# Mutating a nanobody against a DUF6946 family protein

The target is a DUF6946 family protein from *Intestinibacter bartlettii*, or possibly one domain of it, and the binder is a 126-residue nanobody.

Target sequence: MEYTNIIFYGEPEAVTSLEGRGGGRHHDLLLVQENEVVVGVEAKSDEDFGKFVCKELFGNKDYKELFDSISENKFTRVNSLYNDIYGYDLYKNMELRYQLLTATDGILKEARKANTSKAVLLVLTLKKEGCYTEKKVEANLKDLKNFVDSLGTPLKDGQYNLPGYPDIDFYVEYVEVEV

Starting nanobody: QVQLVESGGGLVQAGGSLRLSCAASGNLSSFNTAGWYRQTPGSQRELVATILFTAGGGAGNTNYVDSVKGRFTISGDNAKNTVYLQMSSLKPEDTAVYYCNLSKSLSGILKAGSYWGQGTQVTVSS

Predicted structure:
Amino acid sequence: MEYTNIIFYGEPEAVTSLEGRGGGRHHDLLLVQENEVVVGVEAKSDEDFGKFVCKELFGNKDYKELFDSISENKFTRVNSLYNDIYGYDLYKNMELRYQLLTATDGILKEARKANTSKAVLLVLTLKKEGCYTEKKVEANLKDLKNFVDSLGTPLKDGQYNLPGYPDIDFYVEYVEVEV
Amino acid sequence: QVQLVESGGGLVQAGGSLRLSCAASGNLSSFNTAGWYRQTPGSQRELVATILFTAGGGAGNTNYVDSVKGRFTISGDNAKNTVYLQMSSLKPEDTAVYYCNLSKSLSGILKAGSYWGQGTQVTVSS
């Protein structure tokens, strides 16, 4: 059995620029092993993944009838995420959690920057007795699985080669940790 | 630890059907994915089908290797803690030992929380 020394450096709260005006993507923790892998860690107790895409674009309005009213900047940012992840302009799947899209695109941009062939979105649920509810943890896992379903059929090792990043093996993973 | 017991294998004529069962000793609800794999002598174990379980009790997202699409169906039954592989239109090339897998990993990159059965032989005669 062959062992190698694996060295990561961590960037707590690293920021990745996204398309459009505004602030960049803020990672909870970004773990980088140059030329090997980038792991973006999203740590949660039981708080959700933020707004759905439809609410990000339309607020509380009926999104089905107000598509023409969204701001050019919001549309540019969201449309860029869809092109990068799905390979199409935004027209469907607006019931996805926006945070998962920005995390994914941010992680993959950082993987390209670090010249890596692998990228991982790691969702980490921290369970401390009295500090979470199982219902909310289950809801978050359901939202994460909905996102994974949106990526389609994985390759044989469980990875995805997303349209904007065809040279990078992307993995989505989930871990619960008792604290 | 979770123990998995496969059953339902055997000898069948080409064109026939079999249903494989994988009974888990623990709760299926504690896992995120299940899969069926197969192996012939001298070859690596290959993926046949996977299912990503939903919390709502409906069919989860399923994926199949191209050679079995339309012929095989993976499913799960949380009430019975059992995963199934319904095989139809069987071909001699489907002859293999079939293994069940349950995992907490969404992608398969985490080996912790992943469990395998002992396997069940499927032999398809021409």
């Amino acid at each position: 059995m062959e062992y190698t020394n694996i060295i990561f450096y961590g960037e707590p709260e690293a920021v990745t620029s996204l398309e459009g005006r505004g602030g960049g993507r803020h990672h909870d923790l970004l773990l980088v092993q140059e030329n090997e892998v980038v792991v973006g860690v999203e740590a949660k107790s039981d708080e959700d993944f933020g707004k759905f895409v439809c609410k990000e674009l339309f607020g509380n309005k009926d999104y089905k009838e107000l598509f023409d009213s969204i701001s050019e900047n919001k549309f540019t940012r969201v449309n860029s995420l869809y092109n990068d992840i799905y390979g199409y302009d935004l027209y469907k799947n607006m019931e996805l959690r926006y945070q998962l899209l920005t995390a994914t695109d941010g992680i993959l941009k950082e993987a390209r920057k670090a010249n890596t062939s692998k990228a991982v979105l790691l969702v980490l649920t921290l369970k401390k007795e009295g500090c979470y509810t199982e219902k909310k943890v289950e809801a978050n896992l359901k939202d994460l699985k909905n996102f994974v379903d949106s990526l389609g059929t994985p390759l044989k090792d469980g990875q995805y080669n997303l349209p904007g990043y065809p040279d990078i093996d992307f993995y989505v993973e989930y871990v619960e940790v008792e604290v | 630890q979770v123990q998995l017991v496969e059953s339902g294998g055997g000898l069948v004529q080409a064109g026939g059907s079999l249903r494989l069962s994988c009974a888990a000793s623990g709760n299926l609800s504690s896992f995120n994915t299940a899969g069926w794999y197969r192996q012939t002598p001298g070859s690596q174990r290959e993926l046949v089908a996977t299912i990503l379980f939903t919390a709502g009790g409906g069919a989860g997202n399923t994926n199949y290797v191209d050679s079995v699409k339309g012929r095989f169906t993976i499913s799960g039954d949380n009430a019975k803690n059992t995963v199934y592989l319904q095989m139809s239109s069987l071909k001699p090339e489907d002859t293999a030992v079939y293994y069940c897998n349950l995992s907490k990993s969404l992608s398969g990159i985490l080996k912790a929380g992943s469990y395998w059965g002992q396997g069940t032989q499927v032999t398809v005669s021409s």

Residues are numbered sequentially along each chain, without an antibody numbering scheme. All structures and changes in binding are computed predictions, unconfirmed by measurement.

In the starting design, CDR3 lies along the target strand that carries Y171 to Y174. The binder's S105, L106 and S107 hydrogen bond to target E173, and its L110 rests against that glutamate. L106 also reaches target L144, while I109 covers target V120, Y171 and E173.

CDR1 and CDR2 face a target helix, where the binder's N32 and the backbone of its F53 hydrogen bond to K145, and its L52 meets V148. Framework residue N63 touches T153 in a target loop.

Each step mutates the best design so far, the parent sequence, and is judged against it.

## 1. G108→L and L110→I

Our model estimates that G108→L and L110→I, both in CDR3, together diminish binding. The new leucine reaches target D157 and G158, and I110 stays against target E173. However, the binder's L106 and I109 lose their packing with E173, and its S107 comes away from target Y171. The loop seems to pay for its new contacts with old ones, though the cost cannot be assigned to either mutation. The parent sequence stays.

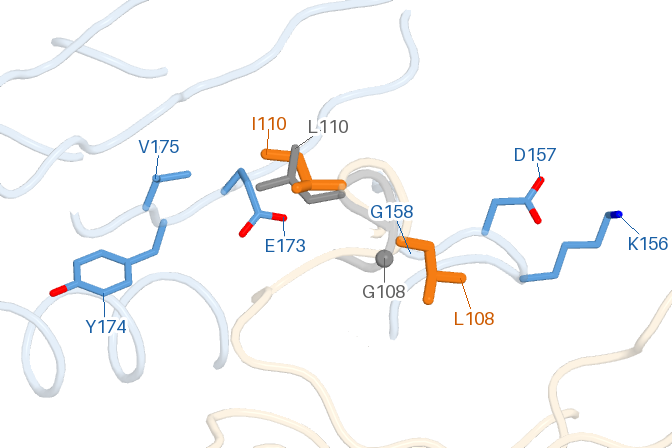
G108→L and L110→I near target D157, G158 and E173, with old side chains in gray, new ones in orange and target residues in blue. The close-ups each come from a single predicted structure, whose polar contacts are dashed; only those that persist from model to model count as bonds in the text.

## 2. I109→M

For I109→M in CDR3, the predicted effect on binding is neutral. Methionine covers the same target residues as isoleucine: V120, Y171 and E173. A flexible hydrophobic side chain of similar volume apparently serves as well as a branched one, but it finds no new partner and is not kept.

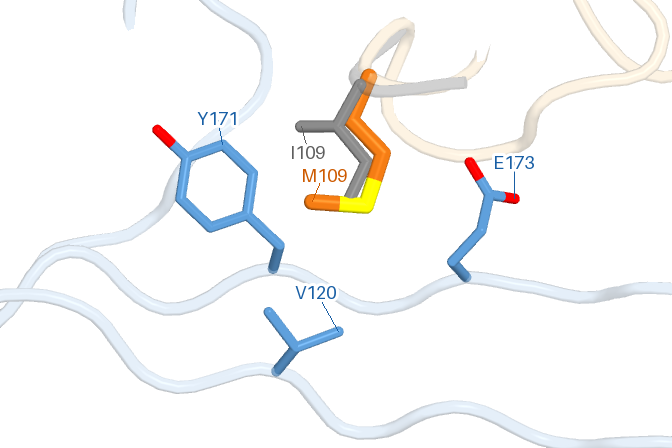
I109→M beside target V120, Y171 and E173.

## 3. S105→P

Following S105→P in CDR3, the complex shows severely impaired predicted binding, and the nanobody can no longer be placed reliably. The serine hydrogen bonds to target E173. Proline has neither a hydroxyl nor a backbone NH to donate, and its ring restricts the backbone. Either the lost bond or a distorted loop could be responsible. S105 stays.

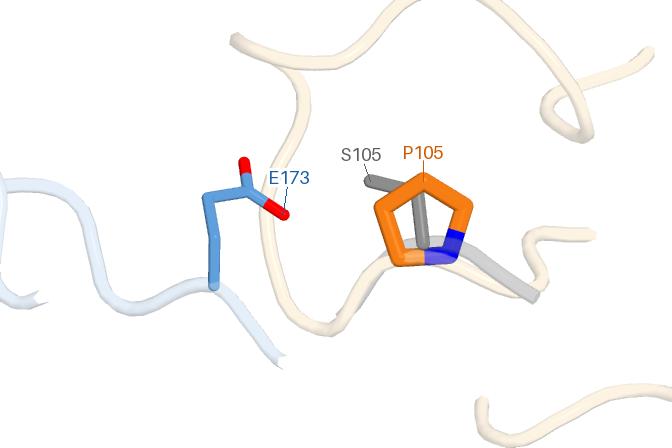
S105→P with target E173.

## 4. L110→I

By our model's estimate, L110→I alone leaves binding essentially unchanged. Both isomers lie against target E173, so the branch point seems to matter little. This suggests that the loss in step 1 involved G108→L, alone or in combination. The parent sequence keeps its leucine.

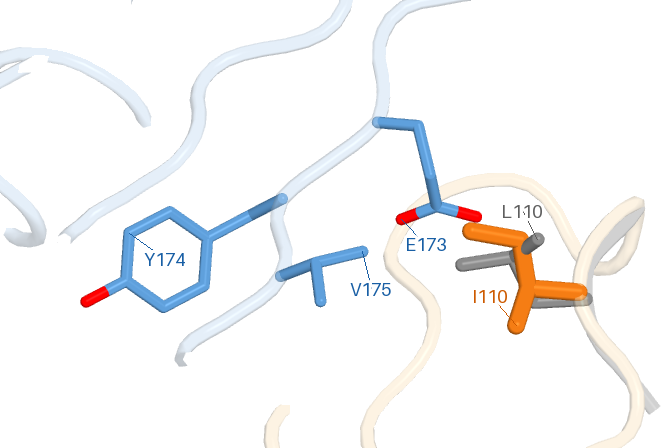
L110→I beside target E173, Y174 and V175.

## 5. F53→S

The CDR2 mutation F53→S comes out neutral for predicted binding. The backbone hydrogen bond to target K145 survives, and serine adds a side-chain bond to the same lysine. The aromatic ring therefore looks dispensable, while the extra bond may gain little over the lysine's interactions with water. The mutation is not carried forward.

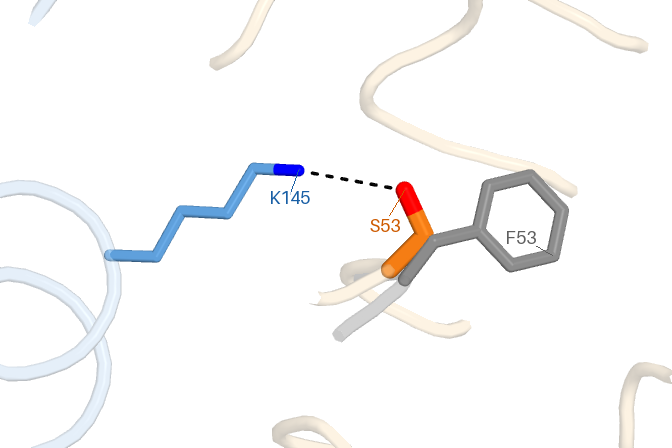
F53→S next to target K145.

## 6. I109→F

After I109→F, the complex shows improved predicted binding. Phenylalanine keeps the contacts with target V120, Y171 and E173 and extends to target V37. The backbones of binder residues 109 and 110 now hydrogen bond to E173, and S107 bonds to the backbone of target V172, although L106 gives up its packing with E173.

The broad ring probably fills this largely hydrophobic patch better than isoleucine or methionine, and may help seat the loop around the glutamate. F109 joins the parent sequence.

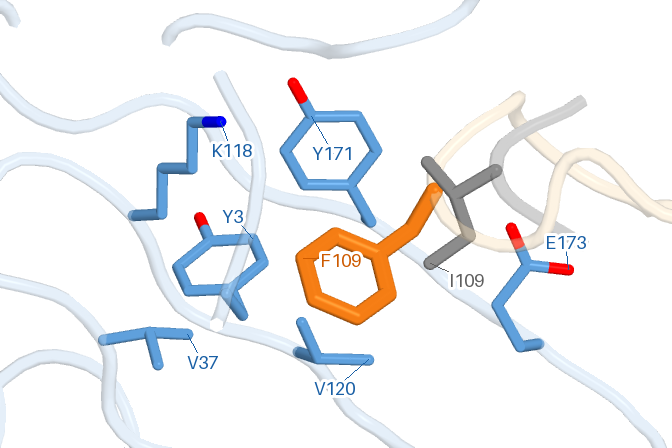
I109→F among target V37, V120, Y171 and E173.

## 7. S107→D

Our model estimates that S107→D in CDR3 sharply diminishes binding, leaving no trustworthy binding mode. The serine sits tightly against target Y171 and V172, pairs backbone to backbone with V172, and hydrogen bonds through its side chain to that backbone and to target E173. Aspartate would bring extra bulk and a negative charge next to a carboxylate, so crowding and repulsion are both plausible causes. The mutation is dropped.

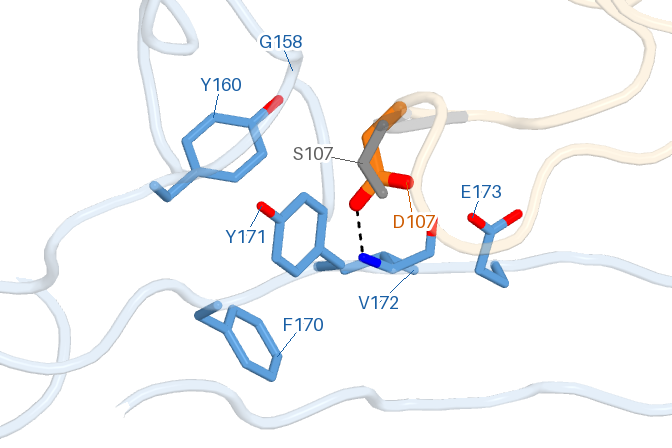
S107→D beside target Y171, V172 and E173.

## 8. G108→L

The predicted effect of G108→L on the current parent sequence is favorable. The glycine's backbone bond to target E173 gives way to a backbone-to-backbone bond with target D157, against which the leucine also packs. Framework residues Y37 and L47 of the binder now engage target K156, and S105 bonds to the backbone of target Y174. L106 loses its backbone bond to E173.

The gain plausibly comes from drawing the target's K156–D157 loop into the interface. The same mutation was part of the unfavorable pair in step 1, with isoleucine at both 109 and 110, so its value appears to depend on its neighbors. L108 is carried forward.

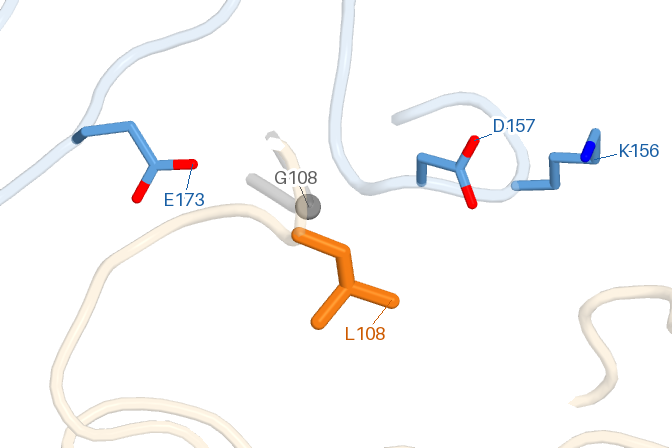
G108→L with target K156, D157 and E173.

## 9. F53→Q and F109→V

Following F53→Q and F109→V, predicted binding is badly impaired, and the model cannot settle on a complex. Valine is probably too short to span the patch from target V37 to Y171. Since position 53 holds target K145 through its backbone and tolerated serine, F109→V is the likelier cause, but neither mutation is tested alone. Both phenylalanines stay.

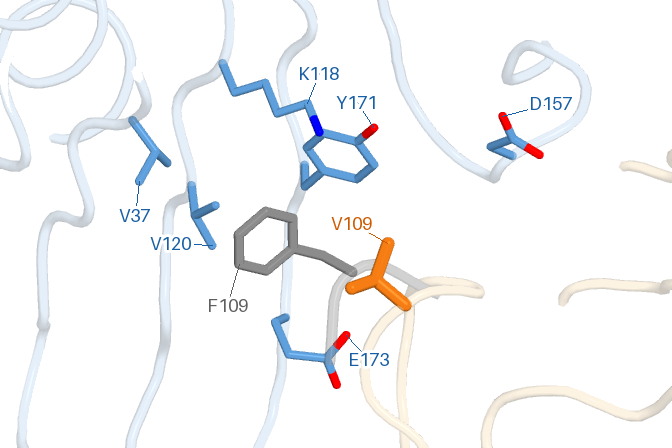
F109→V among target V37, V120, Y171 and E173.

## 10. T54→Y and L108→H

Our model finds no real change in binding from T54→Y in CDR2 combined with L108→H. The threonine only grazes target K145, and the tyrosine makes no lasting contact with the target. Histidine reproduces both the leucine's packing and its backbone bond with target D157, which suggests that position 108 need not be strictly hydrophobic. Neither mutation is kept.

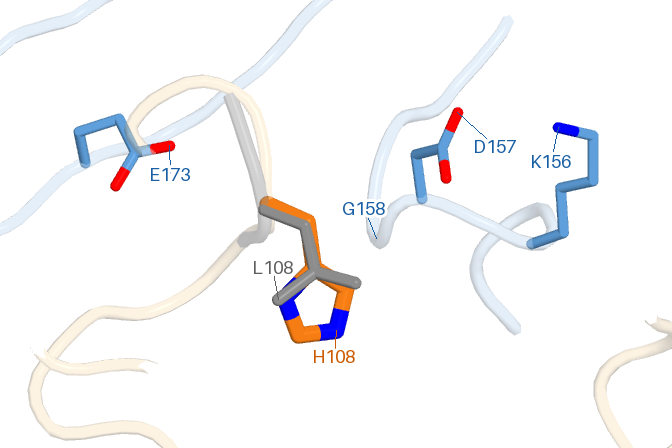
L108→H beside target K156, D157 and G158.

## 11. N32→W

N32→W in CDR1 is predicted to be strongly unfavorable for binding. Asparagine touches target L141 and K145 and hydrogen bonds to the lysine. Tryptophan loses that bond and spreads further, onto target L144, V148 and Y174, and the nanobody shifts. The binder's S29, F31 and A55 pick up K145, but its L52 loses that contact, and its Y37 and L47 release target K156.

The indole seems too large to fit without moving the whole binder, so a local gain in contact comes at the expense of the wider interface. N32 stays.

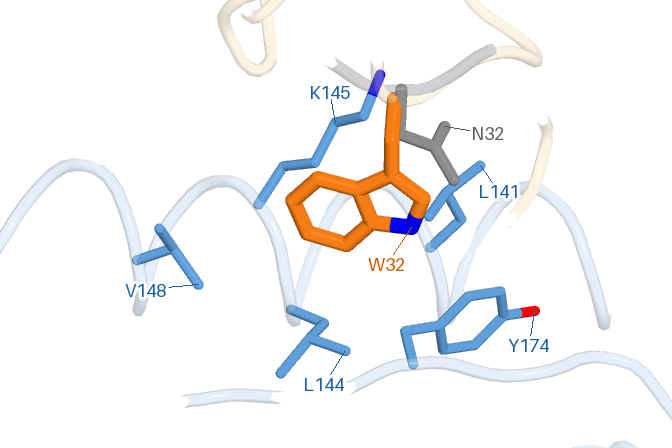
N32→W against target L141, L144, K145, V148 and Y174.

## 12. L52→I and A112→E

With L52→I in CDR2 and A112→E in CDR3, the complex shows improved predicted binding. Isoleucine meets target K145 and V148 just as leucine does, and neither alanine nor glutamate at 112 holds a stable contact with the target. The contacts do not explain the gain, and neither mutation can be credited alone. Both enter the parent sequence.

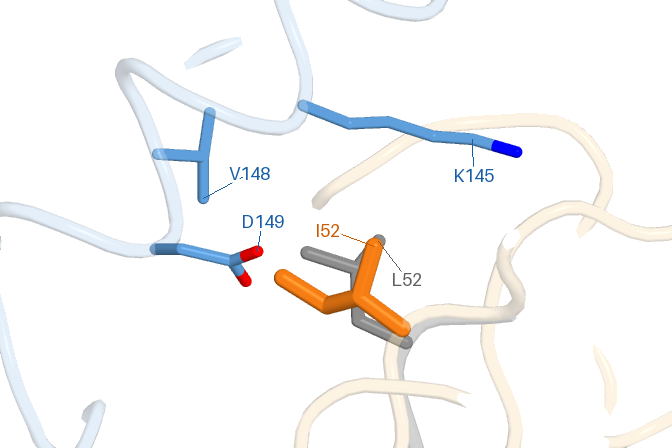
L52→I beside target K145, V148 and D149.

## 13. L110→S

Our model estimates that L110→S greatly weakens binding. Leucine lies against target E173 and bonds to it through the backbone, whereas serine does neither and merely brushes target D157. The interface rearranges: the binder's T50, I52 and L106 gain contacts with target P154, D149 and V148, respectively, while its N32, L47 and N63 lose target L141, K156 and P154.

Given that isoleucine was tolerated, position 110 seems to need hydrophobic bulk, perhaps to shield the hydrogen bonds around E173 from water. L110 is retained.

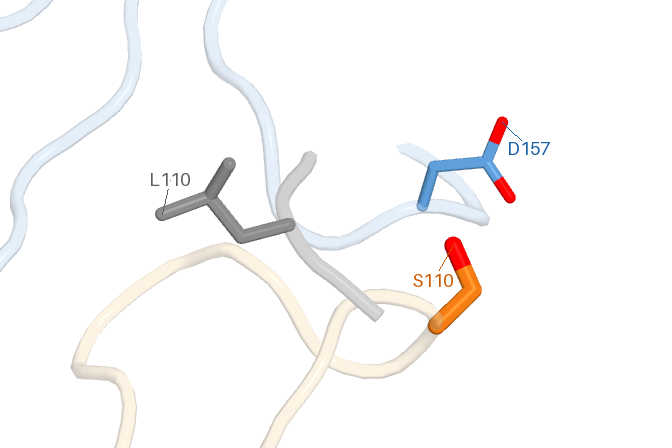
L110→S near target D157, with the old binder laid onto the new pose.

## 14. S107→G

For S107→G, the computed effect on binding is neutral. The side-chain hydrogen bonds and the packing with target G158 and Y171 disappear, but glycine still pairs with the backbone of target V172 and bonds to E173 through its own backbone. The binder's L108 gains a backbone bond to E173 and its L106 reaches target V148, while its Y37 loses the bond to target K156.

The hydroxyl thus appears replaceable, which suggests that aspartate's trouble in step 7 was its added charge or size. The parent sequence keeps serine.

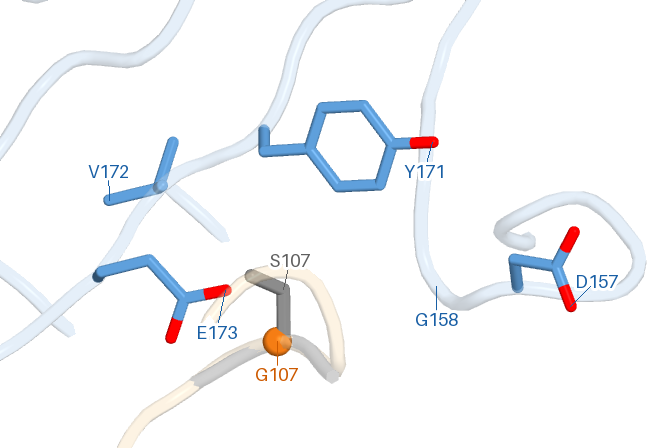
S107→G beside target Y171, V172 and E173.

## 15. L106→R and S107→N

Following L106→R and S107→N, predicted binding falls steeply, and no dependable docked arrangement remains. L106 nestles between the target's helix and strand, touching L144, K145, V172 and Y174. Arginine would put a positive charge into that mostly hydrophobic space, close to a lysine, and asparagine may crowd the tight site at 107. Either could account for the result, and both are dropped.

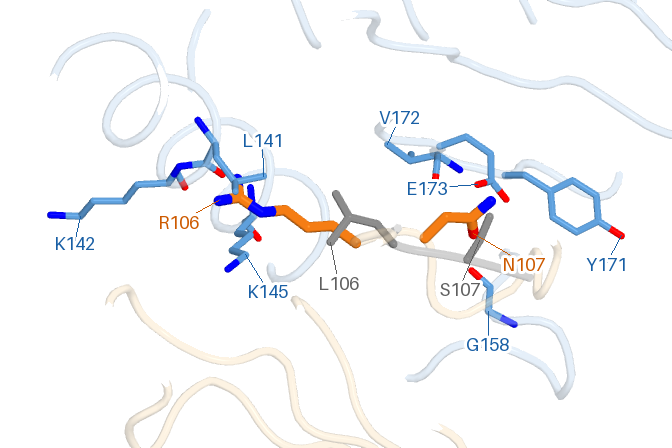
L106→R and S107→N near target K145, Y171, V172 and E173, with the variant laid onto the earlier design's pose.

## The final design

The best design is the one from step 12, carrying L52→I, G108→L, I109→F and A112→E. It is predicted to bind far better than the start, and its interface is modelled with confidence.

Final nanobody: QVQLVESGGGLVQAGGSLRLSCAASGNLSSFNTAGWYRQTPGSQRELVATIIFTAGGGAGNTNYVDSVKGRFTISGDNAKNTVYLQMSSLKPEDTAVYYCNLSKSLSLFLKEGSYWGQGTQVTVSS

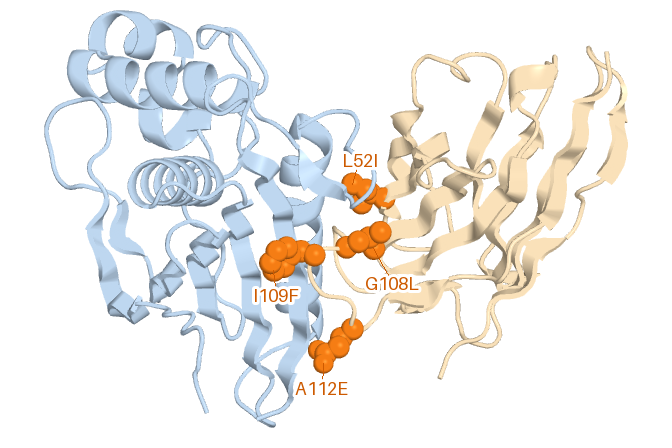
The final complex, with the target in pale blue, the binder in pale orange and the side chains that differ from the start as orange spheres.

## What this target wants from a binder

The predictions favor a CDR3 that runs along the target's Y171–Y174 strand and surrounds E173 with hydrogen bonds. On the binder, this means serine at 105, leucine at 106 between helix and strand, and a small residue, serine or glycine, at 107. Position 109 does best with an aromatic ring reaching target V37, and 110 suits leucine or isoleucine. With F109 and L110 in place, leucine at 108 engages target D157, and histidine appears to serve too.

At the target helix, the predictions favor a compact hydrogen-bonding residue at binder position 32 and an aliphatic one at 52, while 53 works mainly through its backbone. The binder's framework completes the interface, with Y37 and L47 at target K156, N61 at D149, and N63 at T153 and P154.

The predictions argue against proline at 105, aspartate at 107, serine at 110 and tryptophan at 32. Arginine at 106, asparagine at 107, valine at 109 and glutamine at 53 are less certain liabilities, having been tried only in pairs.